# Varying a minibinder against a Micromonosporaceae flavin reductase

Target, a flavin reductase sequence from Micromonosporaceae: MTRPHAPRRPHTPMRPSFRCRSCGAEWPCSPARLALLQLYEQDRPGLMIYLAAQLTRALQDLPTVHPTLLAGRIVYWVPRRPAP

Starting design, a 93-residue minibinder: NLAKKIIKQLEKLEKTGKKVSKKLKKSSFKEAVRKIERVSDKMSPDELKFILEFLNIFLKFVKKAAKTGQKEAARIAITFMMKAFSDRLDDKA

Computed backbone of the complex, before any changes:
Amino acid sequence: MTRPHAPRRPHTPMRPSFRCRSCGAEWPCSPARLALLQLYEQDRPGLMIYLAAQLTRALQDLPTVHPTLLAGRIVYWVPRRPAP
Amino acid sequence: NLAKKIIKQLEKLEKTGKKVSKKLKKSSFKEAVRKIERVSDKMSPDELKFILEFLNIFLKFVKKAAKTGQKEAARIAITFMMKAFSDRLDDKA
């Protein structure tokens, strides 16, 4: 049985800054990228849908950032081939 | 039912996408509809609900961007969403 109410500080983006809730770096931070690759190891298309949703939110929250830069930051960091 | 709702949201997205960019291909939306029709039986209700929630959030943003003149942001968002959606459906096929 897992803990019923253990508080968690995952490396997820705060809104509207899109900085990591856990470490304060621009999301996705290095720990977030690793966690996402591990979580979606056998579901790369699912990862891409999740990141597309986050990109949509980032475009709303950071309208002064060029959209191509946000796409690079939020989505294009993902390796084209599955991580080992 | 969930698949039909997803298809309706895709149709709304196609109509809104035409307001944002004439270069968005109608064939991409039609292909996505055909794929969801073929594979929805192979997808769990939780997966279908996740896709529907994703499309609802996405459609809301694209409609706002179209009204406020944020055409490049909307175009980029539509392009990524359609690629991610198509890749997800191909994985289930």

The site on the target was mostly helical. One stretch ran from Pro45 to Gln60, mixing hydrophobic side chains (Met48, Ile49, Leu55, Leu59) with small ones (Gly46, Ala52, Ala53) and polar ones (Thr56, Arg57). Pro63, Pro67, Thr68, Val75 and Tyr76 lay farther along the chain.

All structures and binding effects here came from computation, not measurement. Each variant was built on the best design so far, called the reference, and compared with it. The first reference was the starting design, which could not be placed reliably on the target.

## Leucine at 76, valine at 80

With leucine in place of the binder's Ile76 and valine in place of Phe80, predicted affinity was neither raised nor lowered. Both mutations kept helix 4 hydrophobic, one shifting a branch and the other removing a ring. Neither design had a dependable pose, so there were no contacts to interpret, and the reference stayed.

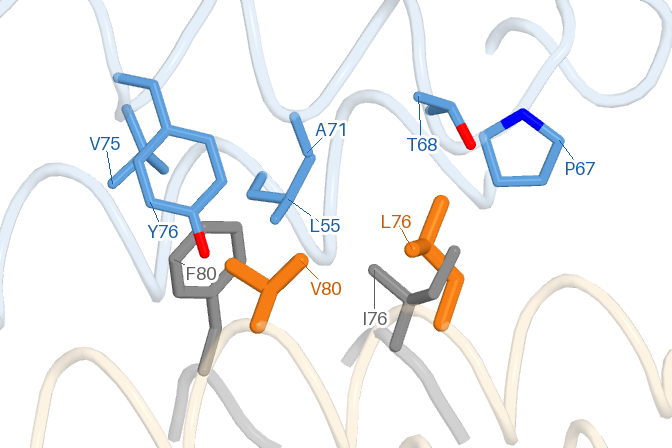
Phe80 to valine and Ile76 to leucine (old side chains gray, new ones orange), with target Leu55, Pro67, Thr68, Ala71, Val75 and Tyr76 in blue. Here and below, any dashes link polar atoms that lie close in one sampled model; the text follows the consensus of the predictions, so the two can differ.

## Phenylalanine at 72, glutamine at 84

The variant with phenylalanine in place of Glu72 and glutamine in place of Ala84 was predicted to bind worse. Helix 4 traded a charge for a ring and a methyl group for a longer polar chain. With the pose still uncertain, contacts could not explain the loss, and neither mutation was kept.

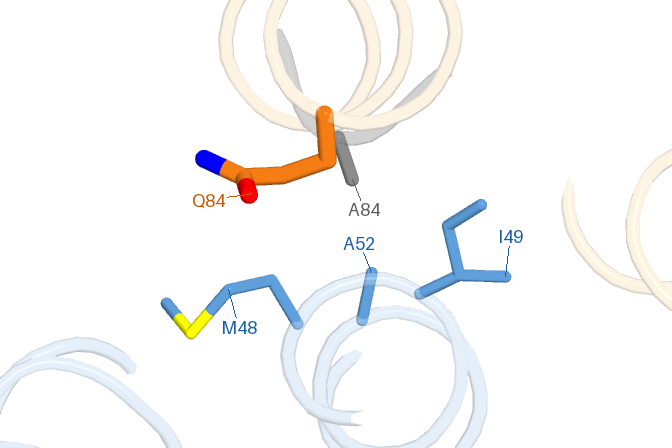
Ala84 to glutamine, with target Met48, Ile49 and Ala52.

## Valine at 80, phenylalanine at 88

Next came valine in place of Phe80 and phenylalanine in place of Arg88. Together they greatly helped predicted binding, and this variant became the reference.

The binder now had a well-defined pose. On helix 4, Val80 nestled against the target's Ala52, Leu55 and Val75, while Phe88 lay on target Pro45 and Ile49, a nonpolar surface that plausibly suited a ring better than a charged arginine. Val80 had brought no gain alongside Leu76, which hinted at a role for Phe88, but neither was tested alone.

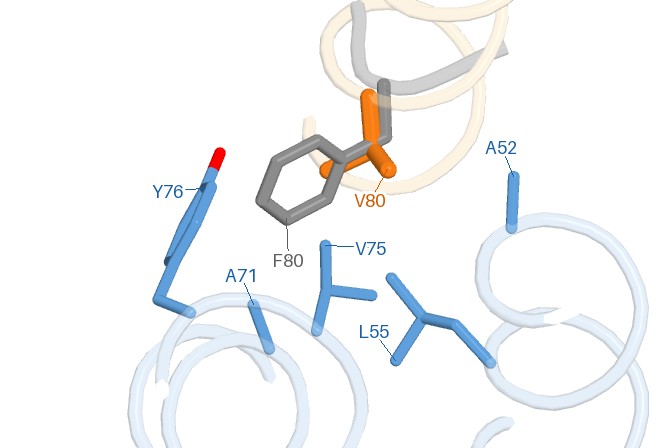
Phe80 to valine, with target Ala52, Leu55, Ala71, Val75 and Tyr76.

## Leucine at 61, tryptophan at 84

Modeling suggested that leucine in place of Phe61 and tryptophan in place of Ala84 loosened binding sharply. In the reference, Phe61 on helix 3 covered the target's Thr56, Leu59 and Gln60, and Ala84 sat against target Met48 and Ile49. The variant lost its reliable pose, perhaps because tryptophan could not fit where a methyl group had, or because leucine covered less than the ring.

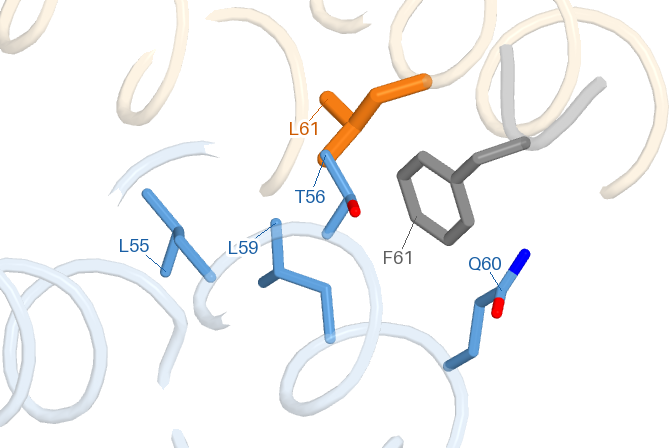
Phe61 to leucine, with target Leu55, Thr56, Leu59 and Gln60.

## Serine at 57, glutamate at 73

Serine in place of Ile57 and glutamate in place of Ala73 were predicted to weaken binding greatly. Ile57 on helix 3 had brushed the target's Thr56 and Arg57, whereas serine made no lasting contact. Glu73 on helix 4 kept alanine's contact with target Pro67 and added Leu59, placing a charge against nonpolar groups. The binder's Phe54 and Phe58 also both lost target Ala52, and Phe58 lost Ala53, suggesting that helix 3 sat less snugly.

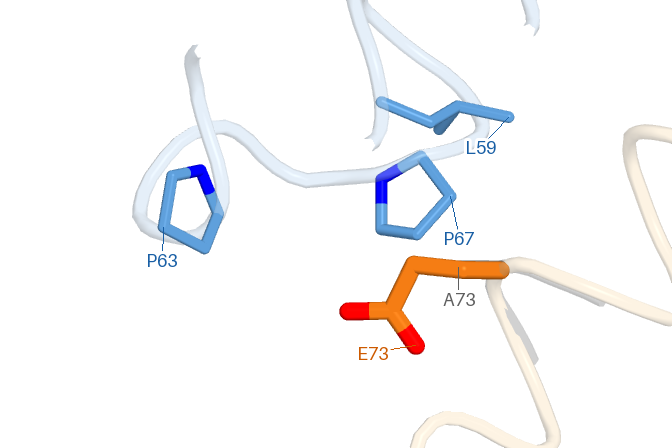
Ala73 to glutamate, with target Leu59, Pro63 and Pro67.

## Phenylalanine at 72, leucine at 85

Placed in the reference, phenylalanine in place of Glu72 and leucine in place of Phe85 left computed binding about where it was. Glu72 had rested on the target's Pro67, and the ring reached His66 and Thr68 as well. Position 85 grazed target Ile49 either way. The binder's Val80 and Phe88 picked up target Tyr76 and Gly46, respectively, but the broader contact brought no evident benefit, and the reference stood.

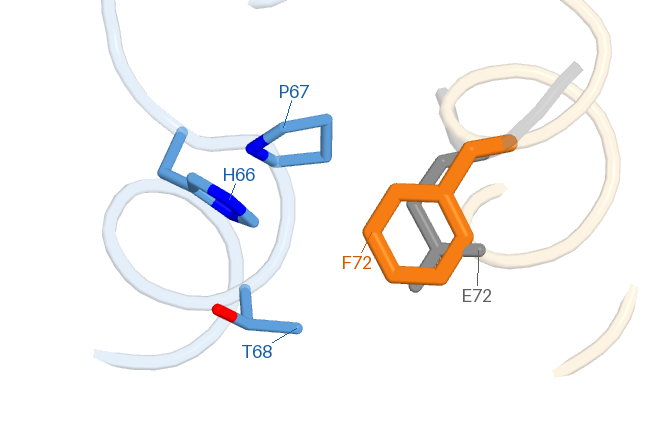
Glu72 to phenylalanine, with target His66, Pro67 and Thr68.

## Phenylalanine at 57, leucine at 73

Consider phenylalanine in place of Ile57 and leucine in place of Ala73. Predicted affinity fell far below that of the reference. Both mutations added bulk, the first beside target Thr56 and Arg57 and the second against Pro67. Crowding was a possible cause, though the variant gave no trustworthy pose in which to check.

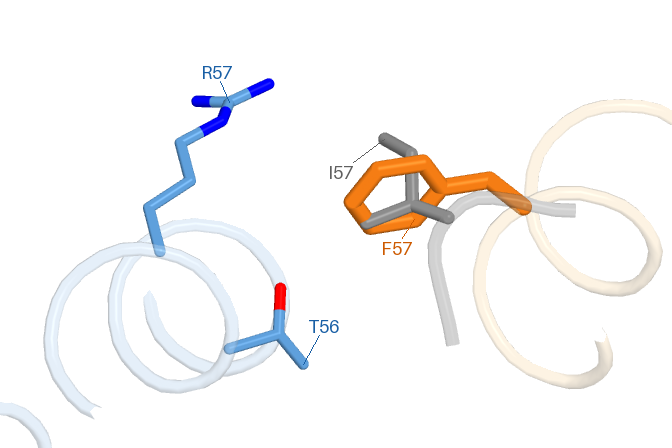
Ile57 to phenylalanine, with target Thr56 and Arg57.

## Isoleucine at 58, glycine at 84

The variant with isoleucine in place of Phe58 and glycine in place of Ala84 was expected to bind far worse. Phe58 on helix 3 had spanned the target's Ala52, Ala53 and Thr56, of which isoleucine kept only Thr56. Gly84 merely skimmed target Pro45, Met48 and Ile49, and the binder's Phe54 exchanged target Ala52 for Tyr50. Glycine removed a packing methyl group and tends to destabilize helices, so either mutation could have contributed.

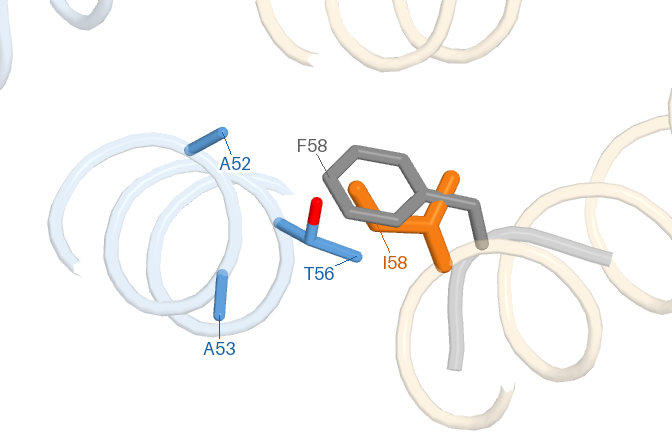
Phe58 to isoleucine, with target Ala52, Ala53 and Thr56.

## Tryptophan at 70, tyrosine at 80

Then came tryptophan in place of Gln70 and tyrosine in place of Val80. The pair badly hurt predicted binding. Gln70, in a binder loop, had only brushed the target's Pro63, while Val80 had fitted among target Ala52, Leu55 and Val75. The variant could not be placed with confidence. Neither could the designs carrying Phe80, which suggested too little room there for a ring, although Trp70 may have shared the blame.

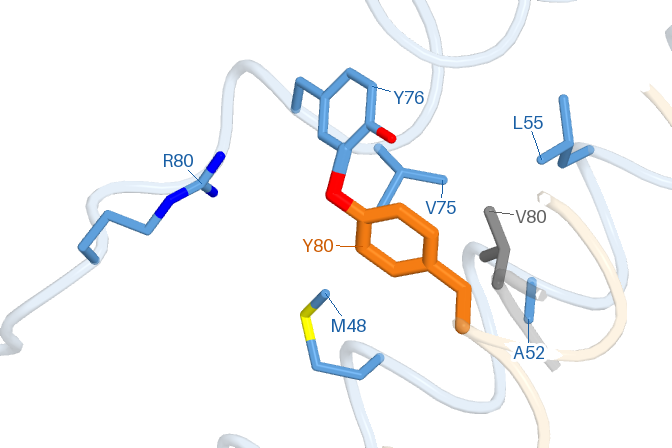
Val80 to tyrosine, with target Met48, Ala52, Leu55, Val75, Tyr76 and Arg80.

## Alanine at 54, leucine at 58

The modeled complex suggested that alanine in place of Phe54 and leucine in place of Phe58 tightened binding. Both mutations were carried into the new reference.

Each position actually made lighter contact. Phe54 had pressed on the target's Ile49 and Ala52, whereas alanine just reached Ile49 and Ala53, and Leu58 only grazed target Thr56. Elsewhere on helix 3, however, Phe50 settled onto target Gly46 and Tyr50, and Ile57 onto target Arg57. Removing two rings may have let the helix seat itself better.

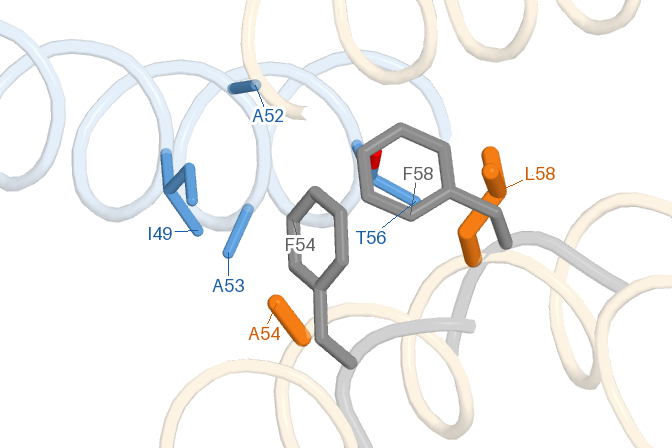
Phe54 to alanine and Phe58 to leucine, with target Ile49, Ala52, Ala53 and Thr56.

## Asparagine at 50, glutamine at 61

Asparagine in place of Phe50 and glutamine in place of Phe61 were predicted to weaken binding. Phe50 had covered the target's Gly46, Ile49 and Tyr50, while asparagine scarcely reached Ile49. Gln61 kept target Thr56 and Gln60 and formed a hydrogen bond to the latter, but lost Leu59. That bond apparently did not repay the loss of nonpolar packing at the two positions.

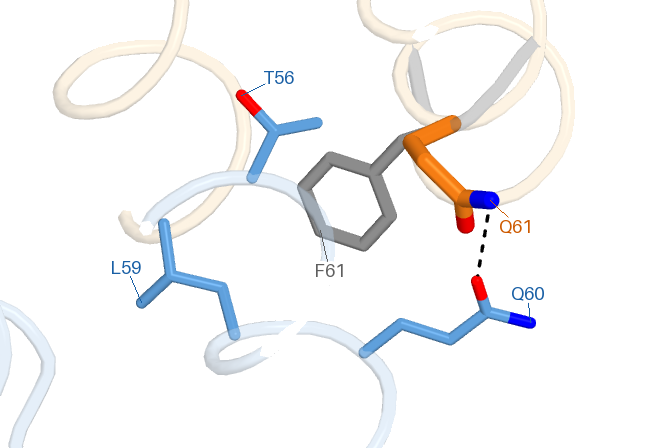
Phe61 to glutamine, with target Thr56, Leu59 and Gln60.

## Aspartate at 58, tryptophan at 73

Aspartate in place of Leu58 and tryptophan in place of Ala73 left modeled binding roughly where it was. Asp58 replaced a faint touch on the target's Thr56 with a hydrogen bond. Trp73 kept alanine's contacts with target Leu59 and Pro67 and hydrogen-bonded to the backbone of Pro63. The cost of pulling polar groups out of water may have offset these bonds, and the pair was not retained.

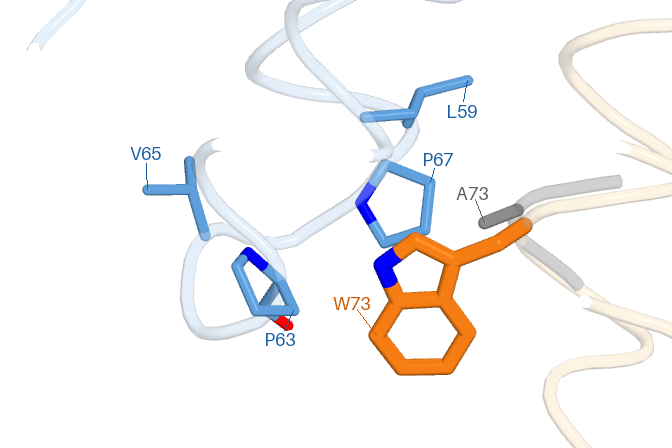
Ala73 to tryptophan, with target Leu59, Pro63, Val65 and Pro67.

## Tyrosine at 58, arginine at 76

With tyrosine in place of Leu58 and arginine in place of Ile76, predicted affinity dropped steeply. Leu58 had lain lightly on the target's Thr56, and Ile76 against target Pro67 and Thr68. No reliable pose remained. Renewed bulk at 58 or a long, charged side chain at 76 could have disturbed the fit.

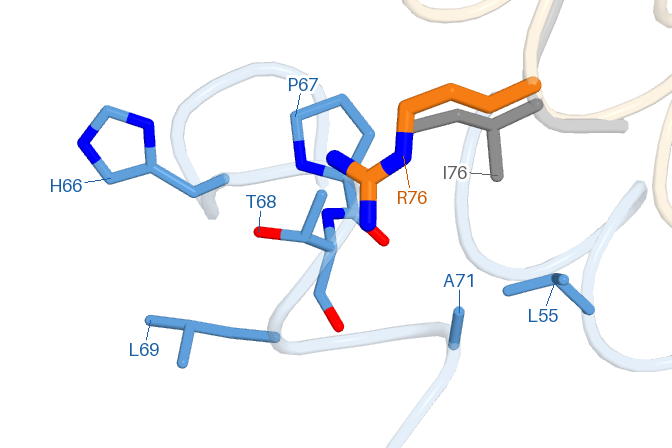
Ile76 to arginine, with the variant laid onto the reference's pose beside target Leu55, His66, Pro67, Thr68, Leu69 and Ala71.

## Serine at 54, leucine at 85

The variant with serine in place of Ala54 and leucine in place of Phe85 was predicted to bind about as well as the reference, which stayed. Serine, nearly as small as alanine, made the same light contact with the target's Ile49 and Ala53. Leu85 touched target Ile49 less firmly than the ring had, suggesting that this packing mattered little.

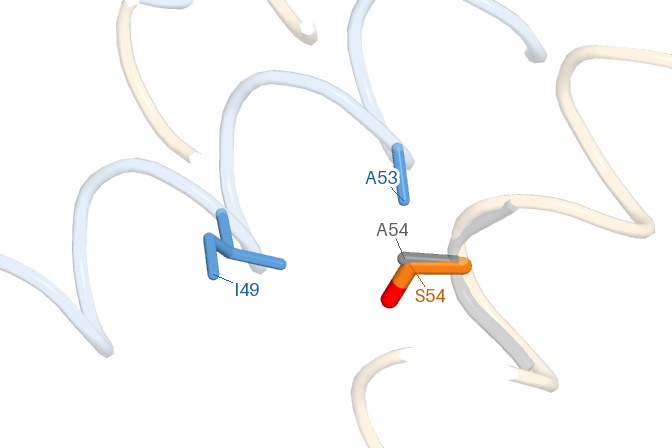
Ala54 to serine, with target Ile49 and Ala53.

## Tryptophan at 53, isoleucine at 73

Take tryptophan in place of Glu53 and isoleucine in place of Ala73. They made no real difference to computed binding and were not kept. Glu53 on helix 3 had grazed the target's Arg57, while tryptophan lay on target Tyr50 and Ala53. Position 73 still met target Leu59 and Pro67. However, the binder's Phe61 lost target Leu59 and its Ile76 lost target Thr68, so gains and losses may have canceled.

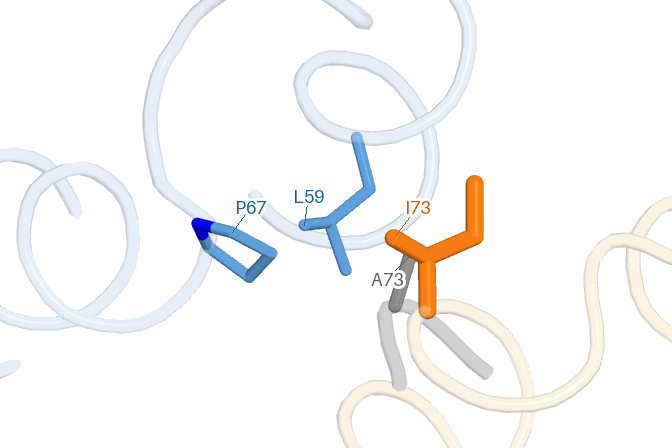
Ala73 to isoleucine, with target Leu59 and Pro67.

## Tyrosine at 66, leucine at 85

Modeling suggested that tyrosine in place of Ala66 and leucine in place of Phe85 did not appreciably change binding. Position 66 on helix 3 made no consistent target contact with either side chain, and Leu85 again eased away from the target's Ile49 without apparent cost. The reference remained.

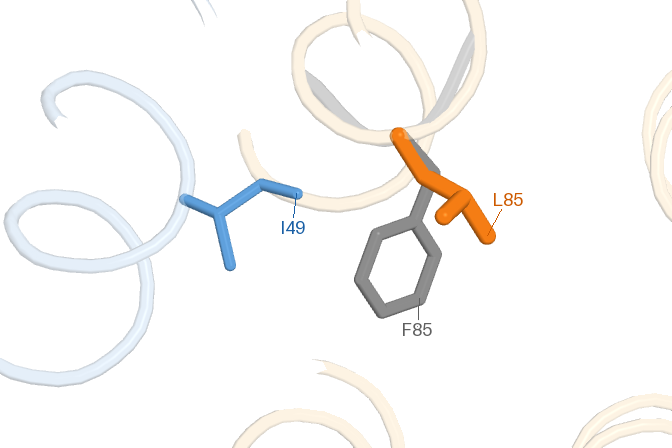
Phe85 to leucine, with target Ile49.

## Leucine at 64 and 81

Leucine in place of both Lys64 and Met81 was predicted to leave binding essentially unchanged. On helix 3, Leu64 firmed up lysine's slight contact with the target's Gln60. On helix 4, Leu81 kept target Ala52 but gave up Ala53. The binder's Glu53 gained a salt bridge to target Arg57, while its Phe85 lost its packing on target Ile49. It looked like an even trade, and the reference held.

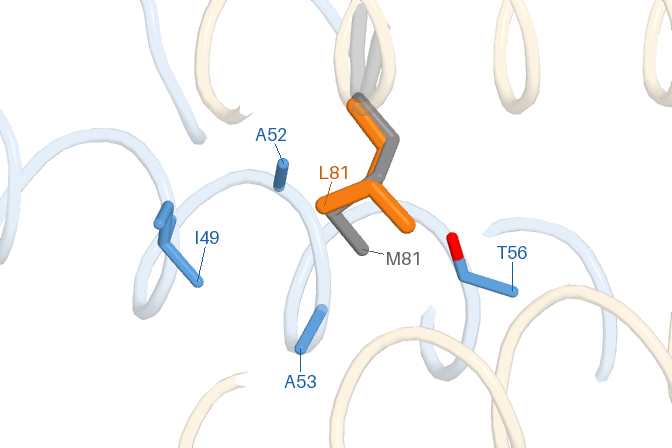
Met81 to leucine, with target Ile49, Ala52, Ala53 and Thr56.

## Leucine at 53, tyrosine at 81

Leucine in place of Glu53 and tyrosine in place of Met81 left predicted binding about level with the reference, and neither was adopted. Leu53 lost glutamate's faint contact with the target's Arg57. Tyr81 rested on target Ala52 without Ala53, and the binder's Phe85 again loosened from target Ile49. These contacts seemed dispensable.

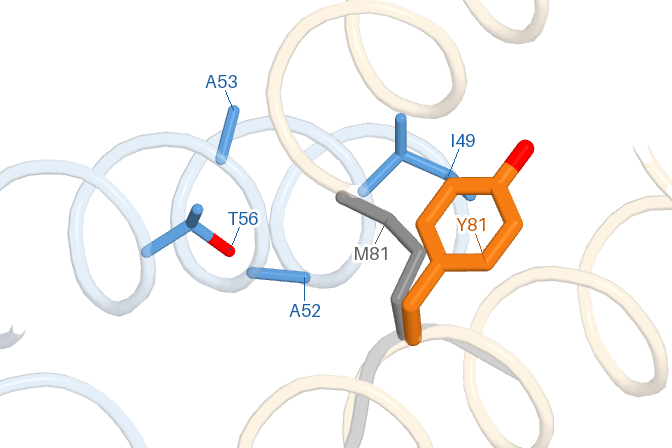
Met81 to tyrosine, with target Ile49, Ala52, Ala53 and Thr56.

## The resulting design

The best design carried alanine in place of Phe54, leucine in place of Phe58, valine in place of Phe80 and phenylalanine in place of Arg88. It had a confidently modeled interface and was predicted to bind far better than the start.

Its sequence: NLAKKIIKQLEKLEKTGKKVSKKLKKSSFKEAVRKIERVSDKMSPDELKFILEALNILLKFVKKAAKTGQKEAARIAITVMMKAFSDFLDDKA

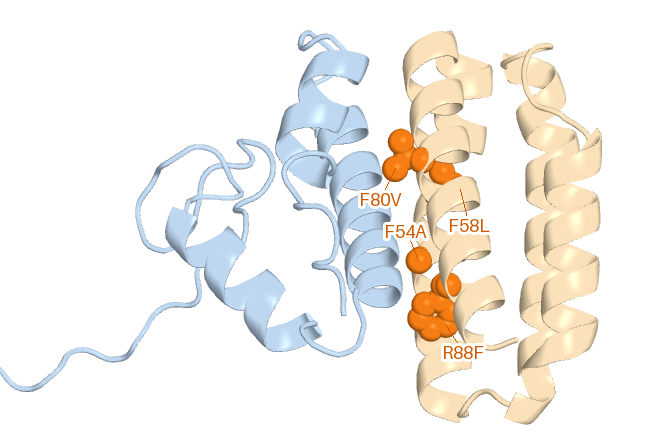
The whole final complex, with the target pale blue, the binder pale orange and side chains that differ from the start as orange spheres.

## What this target wanted from a binder

The predictions favored a largely hydrophobic face on binder helices 3 and 4, though paired mutations made each position's role an inference. Rings suited three places: Phe50 on target Gly46, Ile49 and Tyr50; Phe61 on target Thr56, Leu59 and Gln60; and Phe88 on target Pro45, Gly46 and Ile49. Aliphatic side chains suited others: Ile57 on target Thr56 and Arg57, Ile76 on target Pro67 and Thr68, compact Val80 among target Ala52, Leu55 and Val75, and small Ala84 against target Met48 and Ile49.

Binder positions 54 and 58 did better as alanine and leucine than as two rings, while 53, 64, 66, 72, 73, 81 and 85 accepted at least some changes without gain. The predictions argued against pairs that put a ring at 80, moved away from alanine at 84 or isoleucine at 57, put arginine at 76, or made both 50 and 61 polar.